Side-chain replacements in a nanobody against a carbohydrate-binding domain-containing protein

The target is a carbohydrate-binding domain-containing protein from Planctomycetota, possibly a single domain of it.

Target sequence: MAKDSQLVDPTILFRFEVRLLRHELKWTSRGLTLPESCRLPSFGALSGGPIFADLRVAWAPEGIGFTVKVAGKRAMPWCRDTRLDESDGVHLWIDTRNSPNIHRATQHCHRFLWLPAGGGPQRERPVARLVPINRARGNPKPIGDKTLQIHAAPKHDGYELSGLIPASAMTGYDPIDQPRMGFFYAVADRELGYQSLTLSDAFPVAEDPSLWGEAALISP

Starting nanobody, numbered sequentially along the chain: QVQLVESGGSLVQPGGSLRLSCAASGRTFSIGAMGWFRQAPGKEREFVAAIDLRLGMINYADSAKGRFTLSRDNTKNTVYLQMNSLKPDDTAVYYCAAARNTKGLYKPESYDYWGQGTQVTVSS

Co-folded model of the target and the binder:
């Protein structure tokens, strides 16, 4: 904590903060709708990372919801439910304890993957999964196959995707008493690249929660 | 200005294994991704595997998944391609490539730097 404060160096690592607004998570047969005020930034663009996705995330006592609109594609998304880490889609990392000093994931650290396609015999169905974090010290409680909700809609130049993480899918989710979480996102696309929350410089951000950002759960 | 040097290509029997190495030198801090491609005689250059160095995400061609493993040296600018269960169809010149950004890594035209290639021959 007591570092040389005369260093004016943005590469001195500090946690980026995003605001997740409280919003009703009304899930219908067409998924979820979130207002523009829930849109998240991409600080990865400062190092030349692309911006092709409008990602919106909101919280409620019952869980966390997101929407994404991906545009600028010429090809269909490349998605395989047997190759989740390689597929086009959304990755969300959540630490319900907001532990900035841990370098290996604990039972409170979650990785959710969301694919607009890749499930089923013709790879036509969207896929949502809670997946292990490599080198984790512990893992969250497992969840059932239908616990996460997902809806995908193809578009002429991309896709729209929405997802719902119920509170029961997140070990230690307590947004009223603990309104700050470790948080990171990436939107992966073989054609368009990776859009992500923060700059990553060959650090293992997917495995090391100390490299994630922080989400403040805000009630407007 | 990045230079890539491959090594490890040789003649092997079907079912055998090889480990290819690619060492990057020069302005390596500008590299956001590294990958392997291969080219058999009379065919176009084909994607094998790539790693996004910023996020650590690895992608494989369908023909490589399960048999080939891409890894990196944490302390050096070197990537490795471990190739197991080799088949005659794997015979090709294998090229290491590097890109400044991570867009379209399965396409050869997305890569800014290329090695000279190393020959892998799997005799039947």
């Amino acid at each position: 904590m007591a570092k040389d404060s005369q260093l004016v160096d943005p590469t001195i690592l500090f946690r980026f903060e995003v605001r997740l607004l409280r919003h009703e998570l009304k899930w219908t047969s067409r998924g979820l709708t979130l207002p523009e005020s829930c849109r998240l930034p991409s600080f990865g663009a400062l190092s030349g990372g692309p911006i092709f996705a409008d990602l919106r995330v909101a919280w409620a006592p019952e869980g966390i919801g997101f929407t994404v609109k991906v545009a600028g594609k010429r090809a269909m998304p490349w998605c395989r439910d047997t190759r989740l880490d390689e597929s086009d889609g959304v990755h969300l990392w959540i630490d319900t304890r907001n532990s900035p000093n841990i370098h290996r994931a604990t039972q409170h650290c979650h990785r959710f993957l969301w694919l607009p396609a890749g499930g089923g015999p013709q790879r036509e169905r969207p896929v949502a999964r809670l997946v292990p974090i490599n080198r984790a010290r512990g893992n969250p409680k497992p969840i059932g196959d239908k616990t996460l909700q997902i809806h995908a809609a193809p578009k002429h130049d991309g896709y729209e995707l929405s997802g719902l993480i119920p509170a029961s899918a997140m070990t230690g989710y307590d947004p009223i008493d603990q309104p700050r979480m470790g948080f990171f996102y990436a939107v992966a696309d073989r054609e368009l690249g990776y859009q992500s929350l923060t700059l990553s410089d060959a650090f293992p951000v997917a495995e090391d929660p100390s490299l994630w950002g922080e989400a403040a759960l805000i009630s407007p | 200005q990045v230079q890539l040097v491959e090594s490890g290509g040789s003649l092997v029997q079907p079912g055998g294994s090889l480990r290819l190495s690619c060492a990057a030198s020069g302005r390596t801090f500008s590299i956001g991704a590294m990958g392997w491609f291969r080219q058999a005689p009379g065919k176009e250059r084909e994607f094998v595997a790539a790693i996004d160095l910023r996020l650590g995400m690895i992608n494989y061609a369908d023909s490589a998944k399960g048999r080939f493993t891409l890894s990196r040296d944490n302390t050096k600018n070197t990537v490795y391609l471990q190739m197991n269960s080799l088949k005659p169809d794997d015979t090709a010149v294998y090229y290491c490539a590097a890109a400044r950004n991570t867009k379209g890594l399965y396409k050869p035209e997305s890569y800014d730097y290329w090695g000279q290639g190393t020959q892998v021959t799997v005799s039947s």

All structures and changes in binding described here are computed predictions, and none has been measured.

The first mutant carries T102K in CDR3 of the nanobody, and computed binding goes down. The original threonine rests against the target's Y194, an aromatic residue on a strand. With lysine there, the nanobody cannot be placed reliably on the target. A long, charged side chain may suit this spot less than a compact one. The starting design remains the current lead.

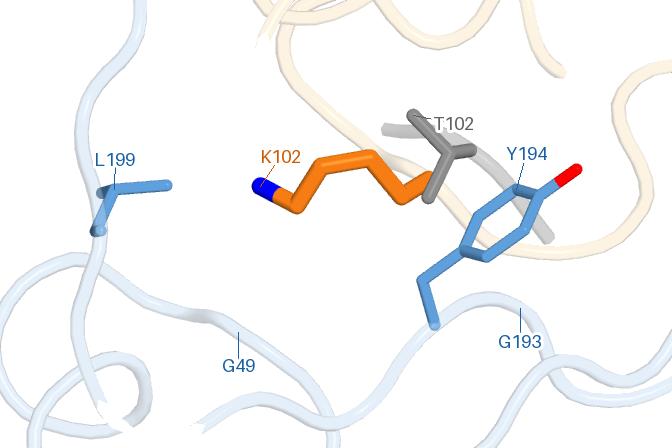
T102K near target residues G193, Y194 and L199, with the old side chain in gray, the new one in orange and the target's residues in blue. Here and below, any dashes link polar atoms that lie close in one sampled model; the description keeps to bonds found in a majority of the models.

For N59Y, in CDR2, the predicted effect is negative. Asparagine lies against the target's E86 and forms a hydrogen bond with its Y194. Tyrosine can also form hydrogen bonds, but it holds its polar group much farther out, on a bulky ring. It probably cannot reproduce that geometry, although the modelled complex is too uncertain to show this.

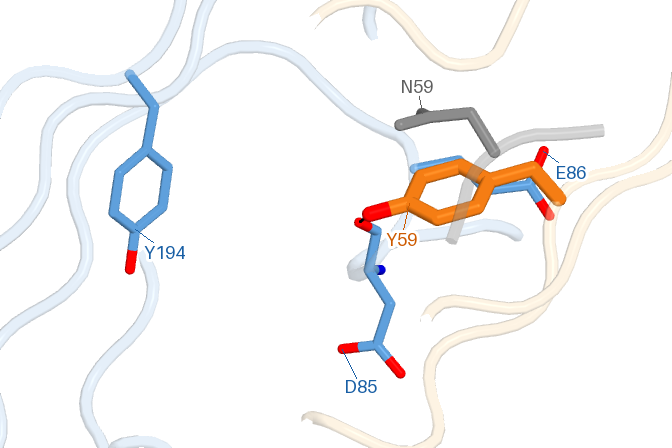
N59Y beside target residues D85, E86 and Y194.

The CDR2 replacement M57F sends computed binding up sharply. Methionine touches H91, W93 and Y194 on the target's strands. Phenylalanine keeps H91 and Y194 and exchanges W93 for A186, and its rigid, nonpolar ring plausibly fills this largely aromatic patch better than a flexible chain. Elsewhere, the nanobody's K76 gains a salt bridge with the target's D201, which may contribute. This mutant becomes the current lead.

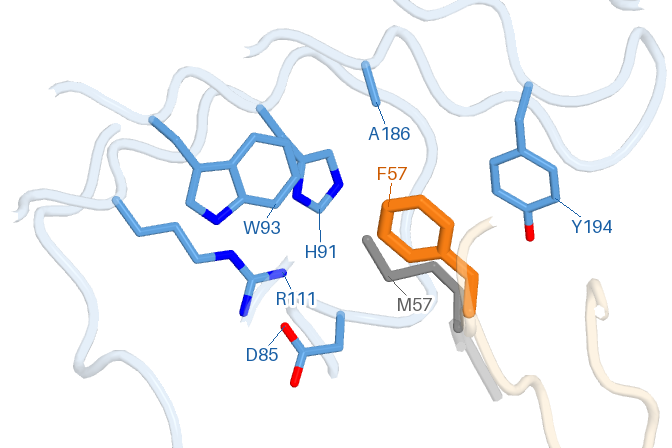
M57F among target residues H91, W93, A186 and Y194.

With M57F in place, D52K in CDR2 has a strongly negative predicted effect. Aspartate sits against the target's Y194, whereas the lysine mutant has no dependable bound arrangement. The replacement both reverses the charge and lengthens the side chain. Since the aspartate has no salt bridge with the target, a broken ion pair across the interface does not explain the loss.

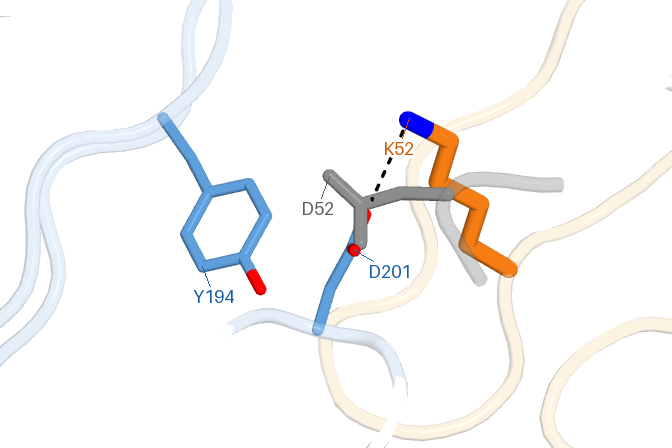
D52K with target residues Y194 and D201.

Computed binding drops steeply with G56E, also in CDR2. The glycine has no lasting contact with the target, and the mutant's placement is uncertain, so contacts give no explanation. Glycine permits backbone angles and close approaches that other residues do not, and the loop may need one or the other here.

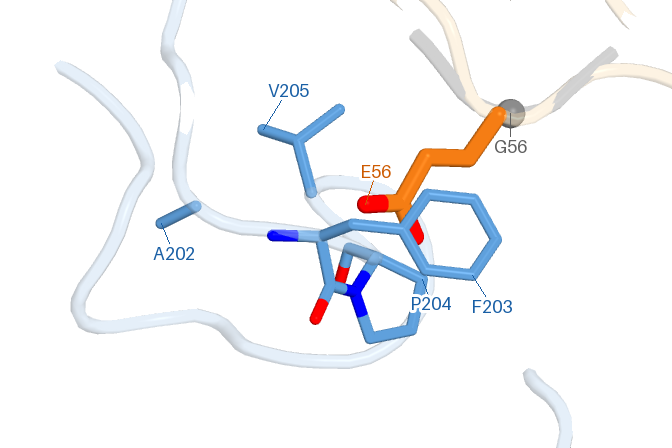
G56E laid onto the earlier design's pose, near target residues A202, F203, P204 and V205.

The next mutant, D52W, takes computed binding far down. Tryptophan still touches the target's Y194, as aspartate does, but the nanobody shifts. Its T102 gains a hydrogen bond to the backbone of Y194, while its L55 leaves the target's S196 and L199 and its F57 leaves the target's A186. The large ring appears to keep its own contact at the expense of its neighbors' packing.

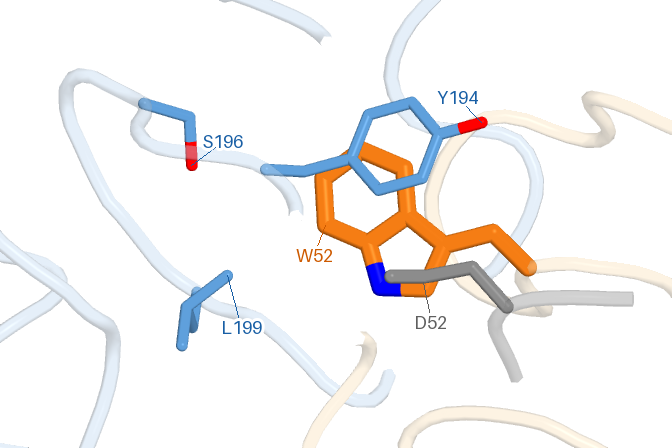
D52W with target residues Y194, S196 and L199.

The predicted effect of N59A is strongly negative. Alanine gives up the asparagine's contact with the target's E86 and hydrogen bond to Y194, and only grazes the target's R190. The nanobody moves, and its Y60 loses a backbone hydrogen bond to E86. New contacts from its L105 and Y106 to the target's R190 and E191 do not compensate. With tyrosine also disfavored, position 59 seems to need the size and polar group of asparagine.

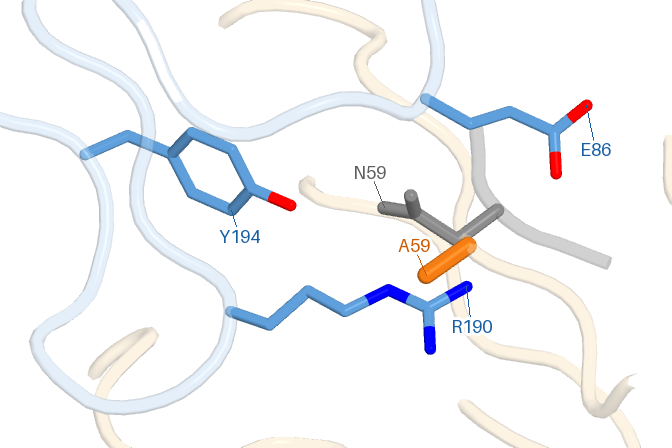
N59A with target residues E86, R190 and Y194.

With F57L, computed binding falls far below that of the current lead. The phenylalanine contacts the target's H91, A186 and Y194, but no trustworthy complex emerges for leucine. Leucine is nonpolar too, though shorter and branched, which suggests that this patch asks for a particular reach and shape as well as hydrophobicity.

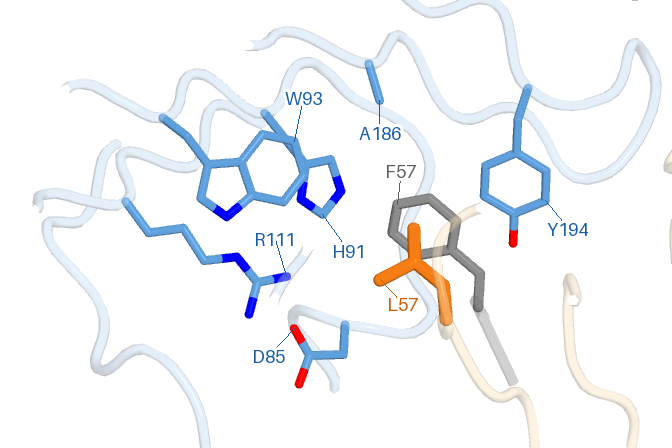
F57L among target residues H91, W93, A186 and Y194.

L55M, in CDR2, has a large negative predicted effect. In the current lead, leucine nestles among the target's F184, Y194, S196 and L199. Where the methionine would sit is unresolved. The exchange is usually considered mild, but it trades a branched side chain for a longer, more flexible one that may fill this space less well.

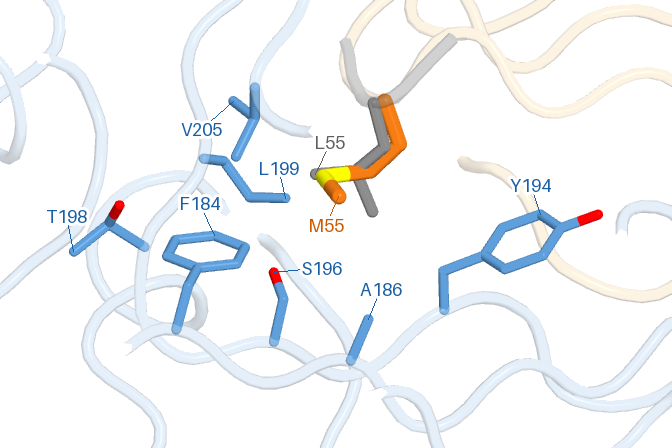
L55M among target residues F184, Y194, S196 and L199.

Computed binding goes up with D52E. Glutamate rests against the target's Y194 just as aspartate does, so the contacts alone do not account for the gain. Its extra methylene may allow a more comfortable fit while preserving the negative charge that lysine and tryptophan both remove. The current lead is now D52E/M57F.

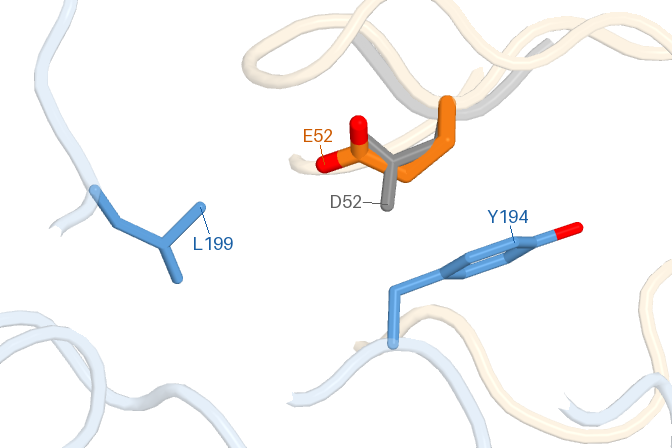
D52E with target residues Y194 and L199.

In CDR3, Y106W has a negative predicted effect. Both tyrosine and tryptophan lie against R190, in a loop of the target. Aromatic rings often pair well with the flat guanidinium group of arginine, but a larger ring brings no new partner here. The unchanged contact leaves the decline unexplained.

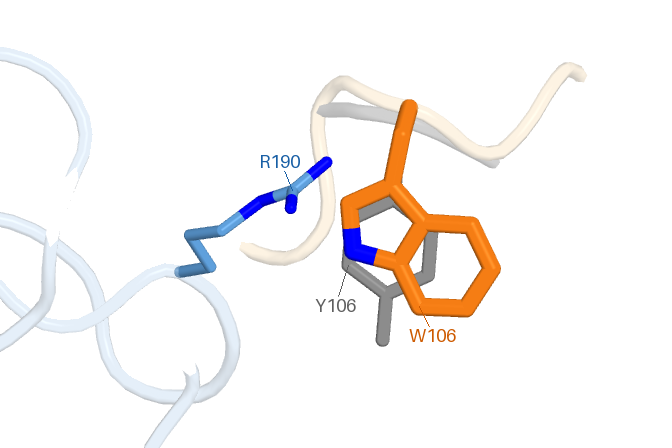
Y106W beside target residue R190.

The L55Y mutant shows a steep fall in computed binding. Leucine's fit against the target's F184, Y194, S196 and L199 gives way to an ill-defined complex. Tyrosine is bulkier and brings a hydroxyl into a largely nonpolar site. Taken with the methionine result, this points to a space closely matched to the shape of leucine.

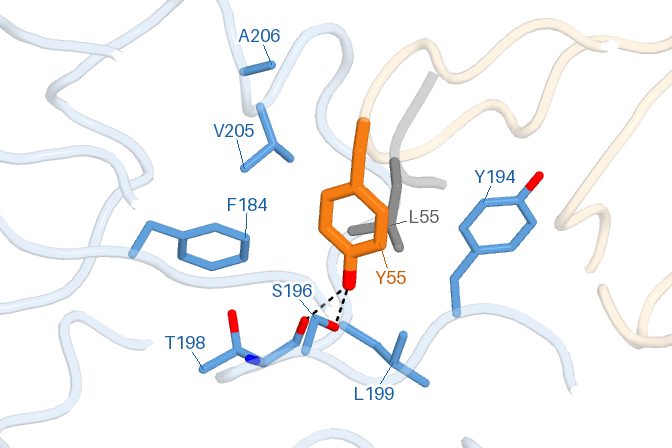
L55Y among target residues F184, Y194, S196 and L199.

For G104Y in CDR3, computed binding goes down. The backbone hydrogen bond between this position and the target's R190 survives, and the tyrosine adds packing and a hydrogen bond with the target's E191. Meanwhile, the nanobody's R72 moves from the target's F203 to A202. The added contacts do not explain the result. They may be outweighed by strain in a loop deprived of its glycine, or by the cost of stripping water from E191.

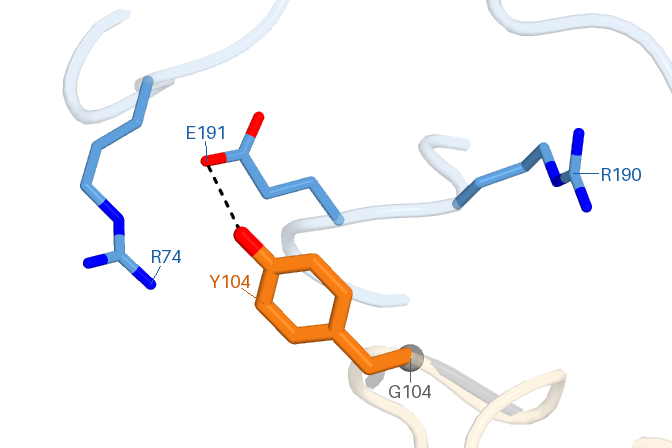
G104Y with target residues R74, R190 and E191.

I31L, in CDR1, leaves computed binding essentially unchanged. Neither isoleucine nor leucine is in regular contact with the target, so a neutral result is reasonable for such similar side chains. The replacement is not carried forward.

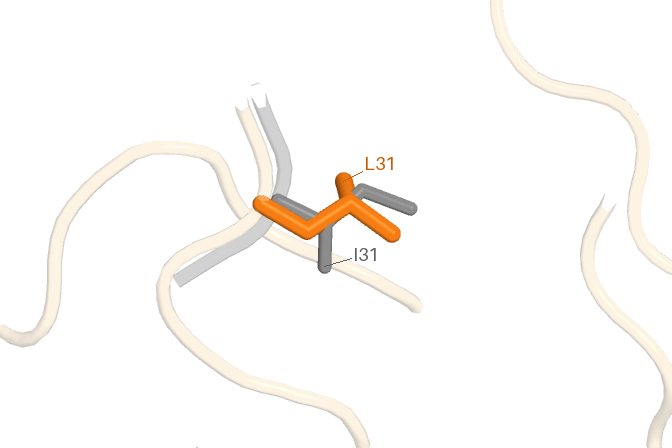
I31L, with no target residue close enough to be drawn.

The predicted effect of F57H is large and negative. Phenylalanine's contacts with the target's H91, A186 and Y194 have no clear counterpart, because the mutant cannot be positioned with confidence. Histidine retains a flat ring but is smaller and much more polar, so aromatic character alone seems insufficient.

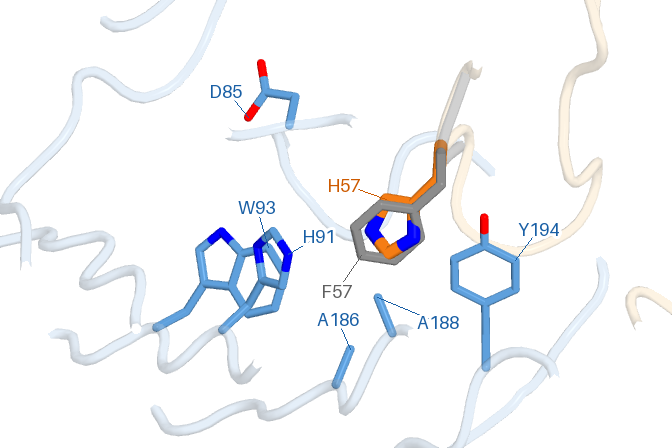
F57H laid onto the earlier design's pose, among target residues H91, W93, A186 and Y194.

Y106P brings computed binding down. Proline still touches the target's R190, but the nanobody's N59 loses its contact with the target's E86. Proline removes the aromatic face and constrains the backbone, which could disturb the fit beyond CDR3. As with tryptophan, merely touching R190 does not appear to replace what tyrosine provides.

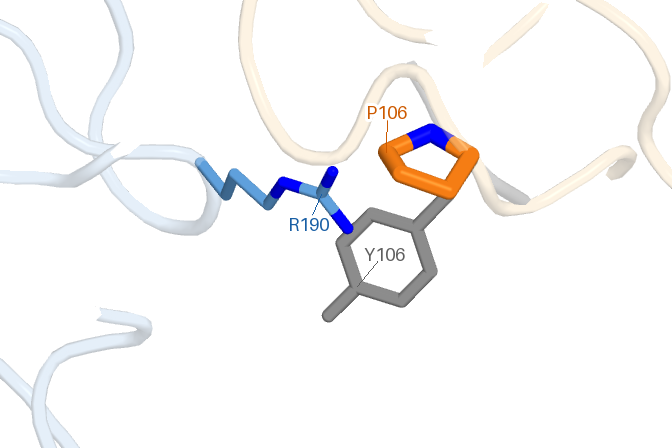
Y106P beside target residue R190.

With F57Y, computed binding goes down by a wide margin. The replacement adds only a hydroxyl to the ring that meets the target's H91, A186 and Y194, yet the model no longer settles on a reliable complex. The hydroxyl may lack room or be buried without a partner. That reading agrees with the preference for phenylalanine over methionine, leucine and histidine: both shape and a nonpolar surface seem to matter.

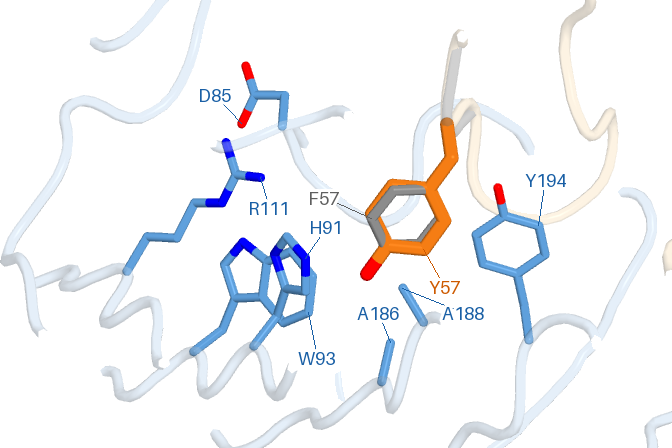
F57Y laid onto the earlier design's pose, among target residues D85, H91, W93, A186 and Y194.

The best design overall is D52E/M57F. Its computed binding is far above that of the starting nanobody, and its interface is predicted with confidence.

Final sequence: QVQLVESGGSLVQPGGSLRLSCAASGRTFSIGAMGWFRQAPGKEREFVAAIELRLGFINYADSAKGRFTLSRDNTKNTVYLQMNSLKPDDTAVYYCAAARNTKGLYKPESYDYWGQGTQVTVSS

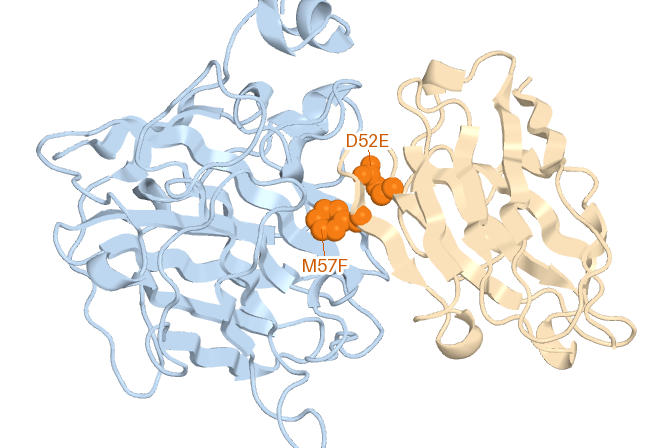
The whole final complex, with the target in pale blue, the nanobody in pale orange and the side chains from D52E/M57F as orange spheres.

The predictions favor a binder that fits CDR2 closely around the target's Y194, which is contacted by the nanobody's E52, L55, F57 and N59, along with T102 from CDR3. Among the side chains tried, they favor an acidic one at 52, preferably glutamate, branched leucine at 55, glycine at 56, a plain phenyl ring at 57, the hydrogen-bonding amide of asparagine at 59 and compact threonine at 102. Beside the target's R190, they favor keeping the nanobody's G104 and Y106.

Other modelled contacts surround this center, though no replacement tests them. The nanobody's Y60, D62 and K65 engage the target's R83 and E86 through backbone hydrogen bonds and salt bridges. Its K76 pairs with the target's D201, and its R54 forms a hydrogen bond to the backbone of the target's S47. Its R72 and K103 rest on the target's F203 and L192, respectively.

The predictions disfavor lysine at binder positions 52 and 102, bulky rings at 52, 55 and 59, alanine at 59, polar rings at 57, tryptophan or proline at 106, and the tested replacements of either glycine. Even modest nonpolar exchanges, such as L55M and F57L, are costly. At this site, computed binding seems to depend more on the exact shape and polarity of the side chains around the target's Y194 than on added bulk or extra contacts.